User: A phenylalanine flanked by glycines marks the start of a helix on my target, a group 1 truncated hemoglobin from Pseudorhodoplanes.

Target sequence: MRRSLYDSIGGFGTISKIVLSFYGKVLESEDAAPYFADVDMQQLIDHQTKFICSLLGGPASFTDDQIRLAHRSINVTDDAFNHIAALFVEALNDAKLPAADIDAIAKAFEAKRPLIVPR

Starting 65-residue minibinder: SIEKDLFLYLLKQFKEDFGVDEELYQEMKKMLLKAKTEEDYDEFIKLFNKEYDRQAEMNPDFKFN

Structure prediction before any mutation:
Amino acid sequence: MRRSLYDSIGGFGTISKIVLSFYGKVLESEDAAPYFADVDMQQLIDHQTKFICSLLGGPASFTDDQIRLAHRSINVTDDAFNHIAALFVEALNDAKLPAADIDAIAKAFEAKRPLIVPR
Amino acid sequence: SIEKDLFLYLLKQFKEDFGVDEELYQEMKKMLLKAKTEEDYDEFIKLFNKEYDRQAEMNPDFKFN
Repeated sequence: MRRSLYDSIGGFGTISKIVLSFYGKVLESEDAAPYFADVDMQQLIDHQTKFICSLLGGPASFTDDQIRLAHRSINVTDDAFNHIAALFVEALNDAKLPAADIDAIAKAFEAKRPLIVPR
Repeated sequence: SIEKDLFLYLLKQFKEDFGVDEELYQEMKKMLLKAKTEEDYDEFIKLFNKEYDRQAEMNPDFKFN
């Protein structure tokens, strides 16, 4: 039986370290940082870790409507989404995840583009 | 440290989200407060992963806010 990506990576605590690394890269990026300017870092990492866990087949989930609502007022562009996704891949590489796992995670993240980028 | 403060926050959220037993929460918190080396943090993270998954299995319909 195939383990979920969530299980394969190691679980919630492990994913939160990756998300911390990712958020560090985001805050250093002039193009990405403004999207996160008004949020508490710890609260953001908690929410982002839960989102990523859910995305990877871990416990609990967000509905599509919850994801849309969370991004409704942020006005994320396709270019910003692409850049943020690239920073996430960098954090996954820094964590030494196998290339196949990174590819699968990136595809799962990409699938959420229609909920995050307004049309 | 930034990492220790983050994990203290996440542990508190975990307790609040799942209603985790106060004794277990305090034991995990004590381990985290005593952590000094990367190996100490790895030990905490391994326990946190295990307990998170256990709580999620006990609460299969749990929804995040």

How does the binder meet it?

Model: Its third helix lies against that phenylalanine, target F12, while its first runs past target L20, Q42 and D46. Every structure here is predicted, and every verdict on binding is computed from those structures, not measured.

User: Each step mutates the parent sequence, the best binder so far. Binder Y9 rests on target Q42 and Q43, and binder N65 grazes target F62. Does Y9Q+N65Y disrupt association?

Model: Yes, association is predicted to be severely disrupted. No reliable pose emerges, so losing the ring at position 9 is only a possible cause.

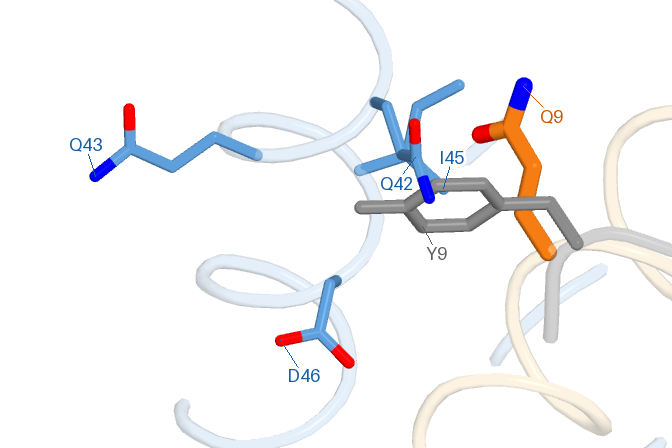
Y9Q near target Q42, Q43, I45 and D46, with the old side chain gray, the new one orange and target residues blue. Here and below, any dashes link polar atoms that lie close in one sampled model; only those that persist from model to model count as bonds in the text.

User: Binder D5 has a backbone hydrogen bond with target Q42, and A56 touches target P59. What happens to affinity with D5N+A56Y?

Model: Predicted affinity falls sharply. N5 keeps the bond and Y56 additionally reaches target A60, but binder N49 loses its hydrogen bonds to target T14. The larger ring may nudge the third helix out of place.

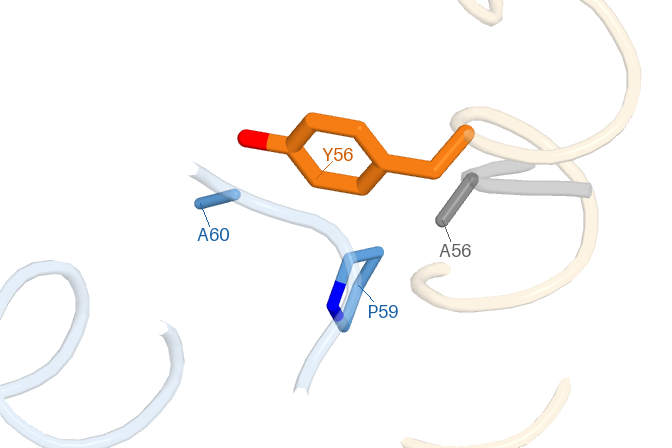
A56Y beside target P59 and A60.

User: Binder D17 forms a salt bridge with target K50, and F64 lies against target K50, A60 and F62. What's the likely effect of D17N+F64I?

Model: Likely a large loss in binding. I64 keeps the same neighbors, whereas neutral N17 hardly reaches the lysine. That suggests the charge pair matters, though neither mutation is tested alone.

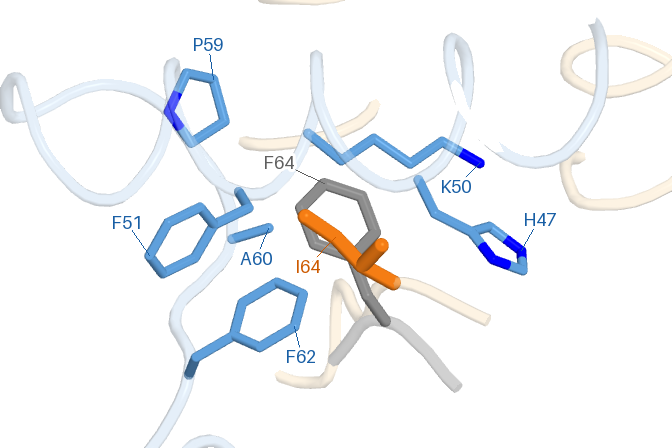
F64I among target K50, A60 and F62.

User: With those same starting contacts at binder F64 and N65, is the F64A+N65S variant a weaker or stronger partner?

Model: Stronger, it appears in the prediction, and it becomes the parent sequence. A64 still touches target K50 and F62, and S65 gains a backbone hydrogen bond with target H47. Smaller side chains may let the tail settle closer.

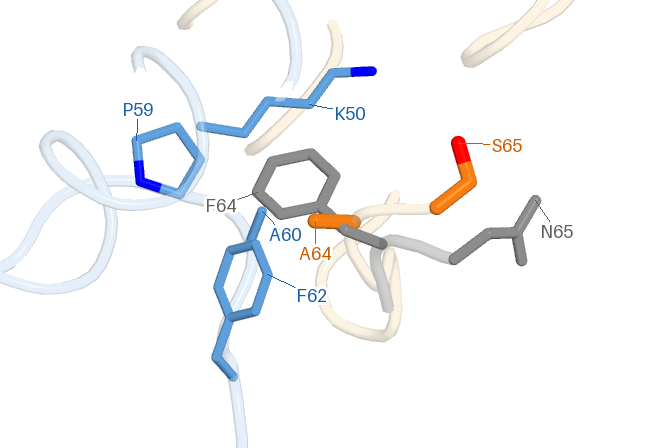
F64A and N65S near target K50, P59, A60 and F62.

User: Binder F62 leans on target A60, and S65 has that bond to target H47. Does F62L+S65A disrupt association?

Model: Yes, modelled association is disrupted. Neither new residue stays in contact with the target, so the tail probably loses some of its hold.

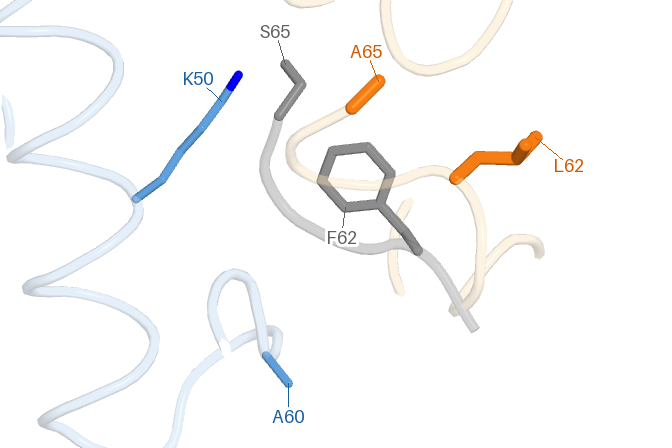
S65A and F62L near target K50 and A60.

User: Binder N49 hydrogen-bonds to the backbone of target G10, F12, G13 and T14, and S65 to target H47. What happens to affinity with N49Y+S65D?

Model: Predicted affinity falls steeply, and the model finds no convincing pose. Tyrosine is plausibly too bulky for this close approach to the backbone, though D65 may contribute.

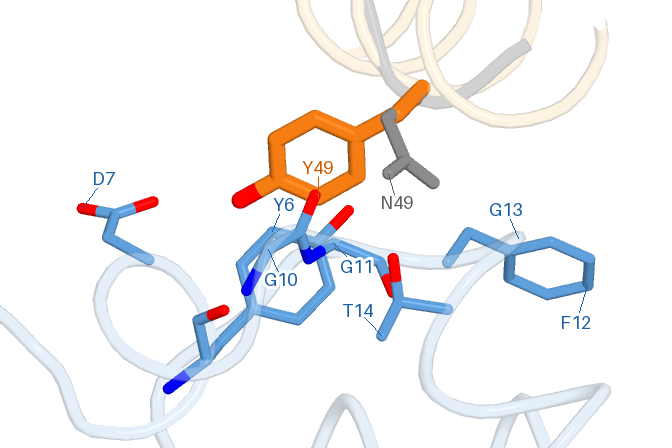
N49Y laid onto the earlier pose, by target G10 through T14.

User: Binder Q13 touches target D46, and N49 has those backbone bonds. What's the likely effect of Q13K+N49D?

Model: Likely a gain in binding, and both mutations carry forward. D49 bonds to the backbone of target F12, G13 and T14, where the exposed NH groups of a helix's first turn should welcome a negative charge. K13 places a positive charge against target D46. Either could explain the gain.

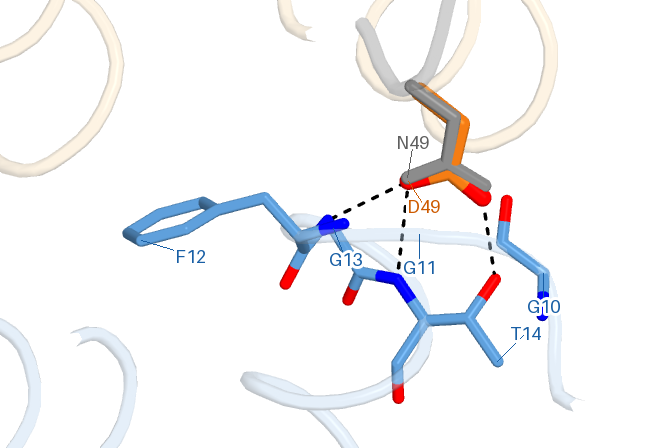
N49D against target G10 through T14.

User: Binder L10 sits on target D46, and D49 caps that helix. Is the L10I+D49N variant weaker or stronger?

Model: Much weaker, it appears from the model. I10 adds contact with target F12, but N49 lacks the bonds to target T14, and binder D42 loses a salt bridge with target K17. Asparagine served in earlier parents, so the branched isoleucine may share the blame.

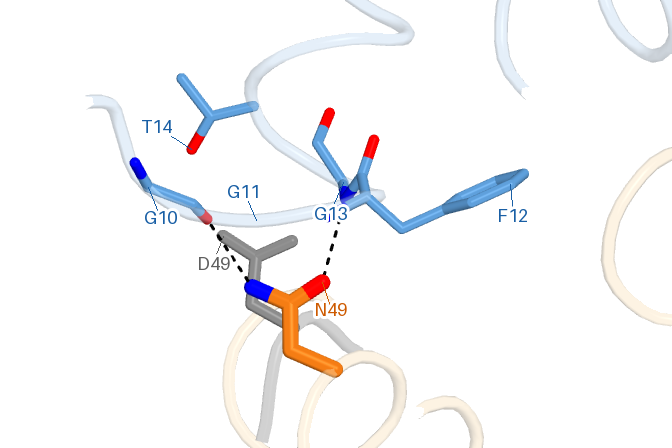
D49N against target G10 through T14.

User: Binder L6 touches target L20, Q42 and I45, M31 has no lasting contact, and F62 meets target A60. Does L6V+M31E+F62Y disrupt association?

Model: No, association is predicted to be promoted, giving a new parent sequence. V6 keeps target L20 and I45, Y62 keeps target A60, and E31 stays off the interface. Binder I2, E3 and F7 gain contacts, so the smaller valine may seat the first helix better.

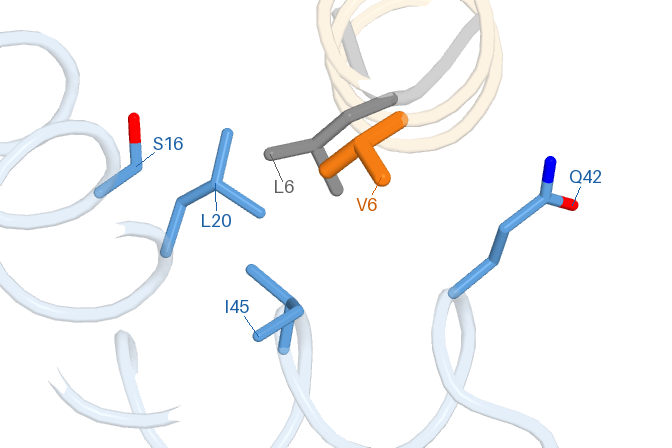
L6V among target S16, L20, Q42 and I45.

User: Binder Y9 now spans target Q42, Q43 and D46, K13 touches target D46, and F48 covers target F12 and G13. What happens to affinity with Y9F+K13R+F48V?

Model: Computed affinity falls sharply, and the binder shifts. F9 moves to target D46, T49 and K50, R13 only brushes target P59, and V48 retains just target F12. Losing the tyrosine hydroxyl or the ring at 48 could unseat it.

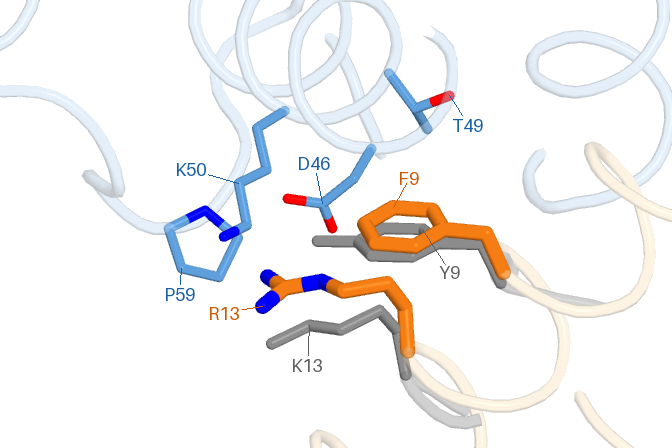
Y9F and K13R near target D46, T49, K50 and P59, with the old binder laid onto the new pose.

User: Binder V6 touches target L20 and I45, F7 lies on target S16 and K17, and D49 caps the helix. What's the likely effect of V6I+F7R+D49T?

Model: Likely a loss in binding. I6 keeps its partners and R7 hydrogen-bonds to target S16, but T49 bonds only to the backbone of target G13. Short, neutral threonine is probably a poorer cap.

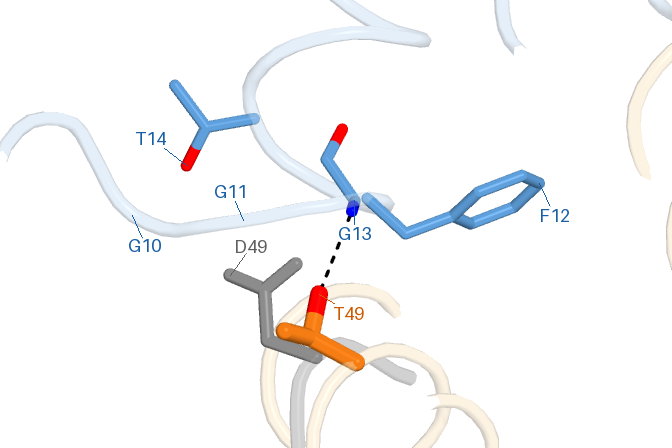
D49T against target G10 through T14.

User: Binder A56 touches target P59, and A64 touches target K50, A60 and F62. Is the A56L+A64Y variant weaker or stronger?

Model: Apparently neither in the prediction, so the parent sequence stays. L56 adds target Y6, while Y64 reaches target F12, P59 and S61 and pairs backbones with target A60. Binder Y52 and D53 lose packing, perhaps cancelling those gains.

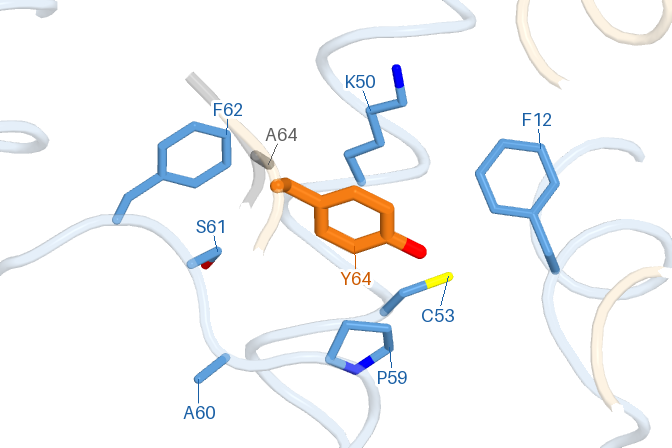
A64Y among target F12, K50, P59, A60 and S61.

User: Binder Y9 lies across target Q42, Q43 and D46, and A56 on target P59. Does Y9T+A56S disrupt association?

Model: Yes, predicted association is disrupted. S56 still meets the proline, but T9 reaches only target Q42. Threonine seems too short to cover the patch as tyrosine does.

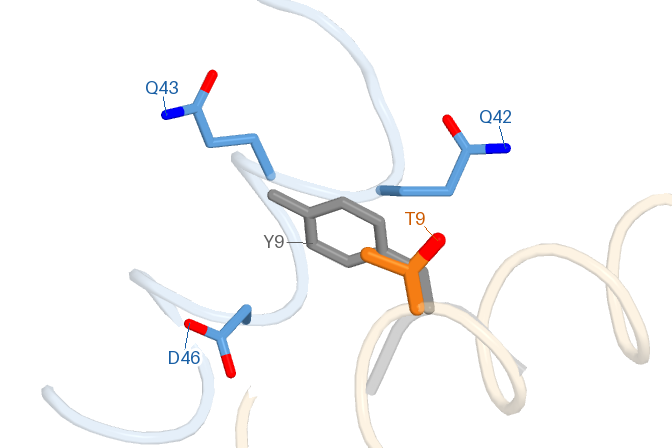
Y9T beside target Q42, Q43 and D46.

User: Binder L10 contacts target I45 and D46, and K13 also meets target D46. What happens to affinity with L10V+K13Y?

Model: Predicted affinity falls a long way. V10 trades its partners for target F12, Y13 touches target D46 without a complementary charge, and binder Y9 loses target Q43 and D46. As with isoleucine, branching near the backbone may suit position 10 poorly.

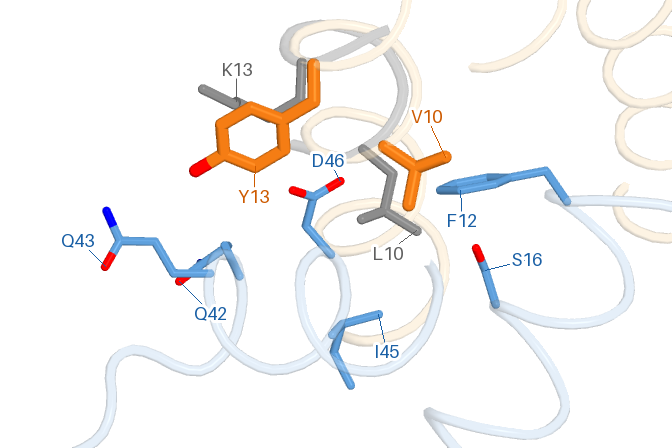
L10V and K13Y near target F12, I45 and D46.

User: Binder K13 sits against target D46, and E38 forms a salt bridge with target K17. What's the likely effect of K13R+E38W?

Model: Likely a gain in binding, and the parent sequence takes both. R13 stays on target D46, although close to the like-charged target K50. W38 lies on target K17 and L20, with a backbone hydrogen bond to that lysine. Covering these nonpolar surfaces may outweigh the lost salt bridge, especially as binder D42 also pairs with target K17.

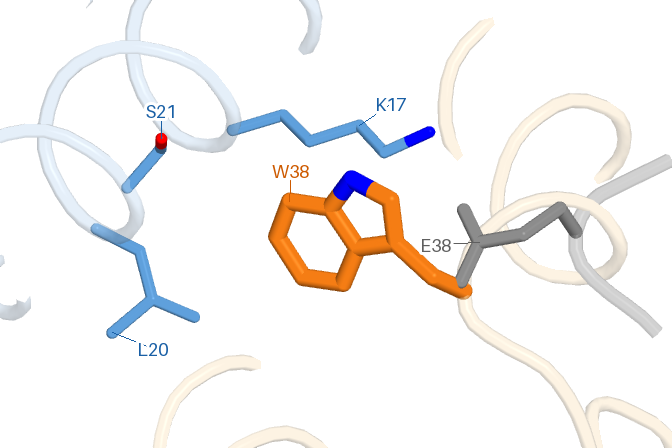
E38W beside target K17, L20 and S21.

User: Binder Y9 covers target Q42, Q43 and D46, D53 hydrogen-bonds to target Y6, and K63 grazes target S61. Is the Y9S+D53Q+K63V variant weaker or stronger?

Model: Far weaker, the prediction suggests. V63 settles on target A60 and S61, but S9 has no stable contact and Q53 loses the bond to target Y6. Binder L10 and D17 also lose their partners, as though the first helix loosens without its tyrosine.

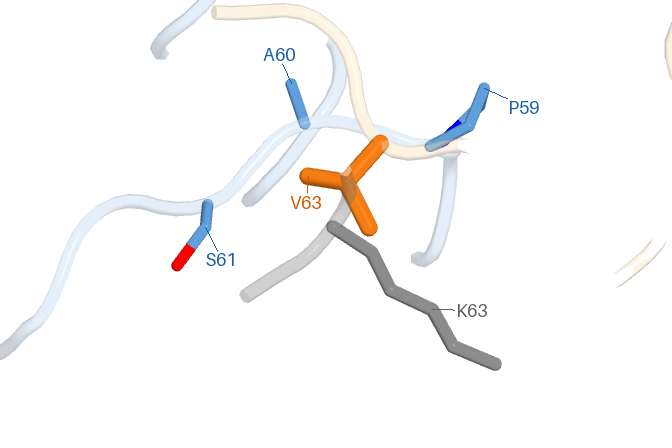
K63V near target P59, A60 and S61.

User: Binder D5 just reaches target Q42, and D49 bonds to target F12, G13 and T14. Does D5W+D49H disrupt association?

Model: Yes, association is predicted to be badly disrupted, with no trustworthy pose. Like tyrosine, histidine may be too large for the capping position, though W5 cannot be excluded as a cause.

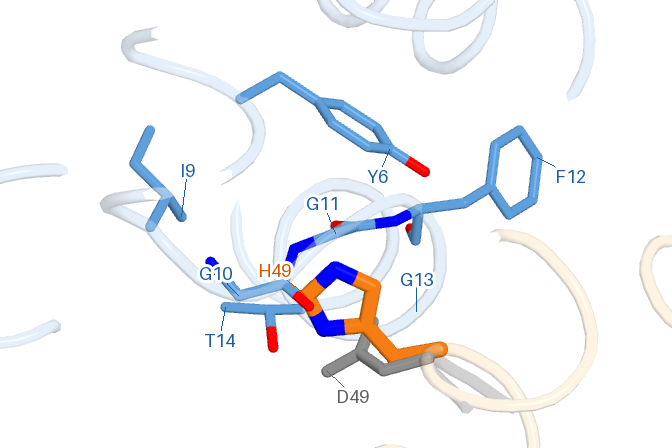
D49H laid onto the earlier pose, by target Y6 and I9 through T14.

User: Which design comes out best overall?

Model: The parent sequence carrying L6V+Q13R+M31E+E38W+N49D+F62Y+F64A+N65S. It is predicted to bind far better than the start, with a confidently modelled interface.

Its sequence: SIEKDVFLYLLKRFKEDFGVDEELYQEMKKELLKAKTWEDYDEFIKLFDKEYDRQAEMNPDYKAS

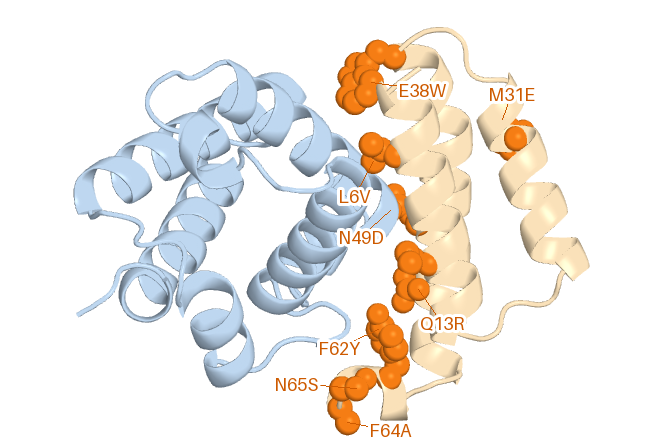
The whole final complex, with the target pale blue, the binder pale orange and side chains that differ from the start as orange spheres.

User: What does this target want from a binder?

Model: Since mutations come in groups, individual preferences are inferences. The predictions favor a compact hydrogen-bond acceptor, preferably aspartate, at binder position 49, capping the helix that begins at target F12. Binder F48 and Y52 cover that phenylalanine, and D53 bonds to target Y6.

Along the binder's first helix, they favor valine at 6 against target L20 and I45, tyrosine at 9 across target Q42, Q43 and D46, and leucine at 10. A positive side chain at 13 faces target D46, and aspartate at 17 pairs with target K50. Elsewhere on the binder, tryptophan at 38 suits target K17 and L20, and an aromatic at 62 suits the loop around target P59, while position 64 tolerates small or large side chains.

The predictions argue against rings at binder position 49, isoleucine or valine at 10, neutralizing D17, and replacing Y9, which fares worse in every combination tried.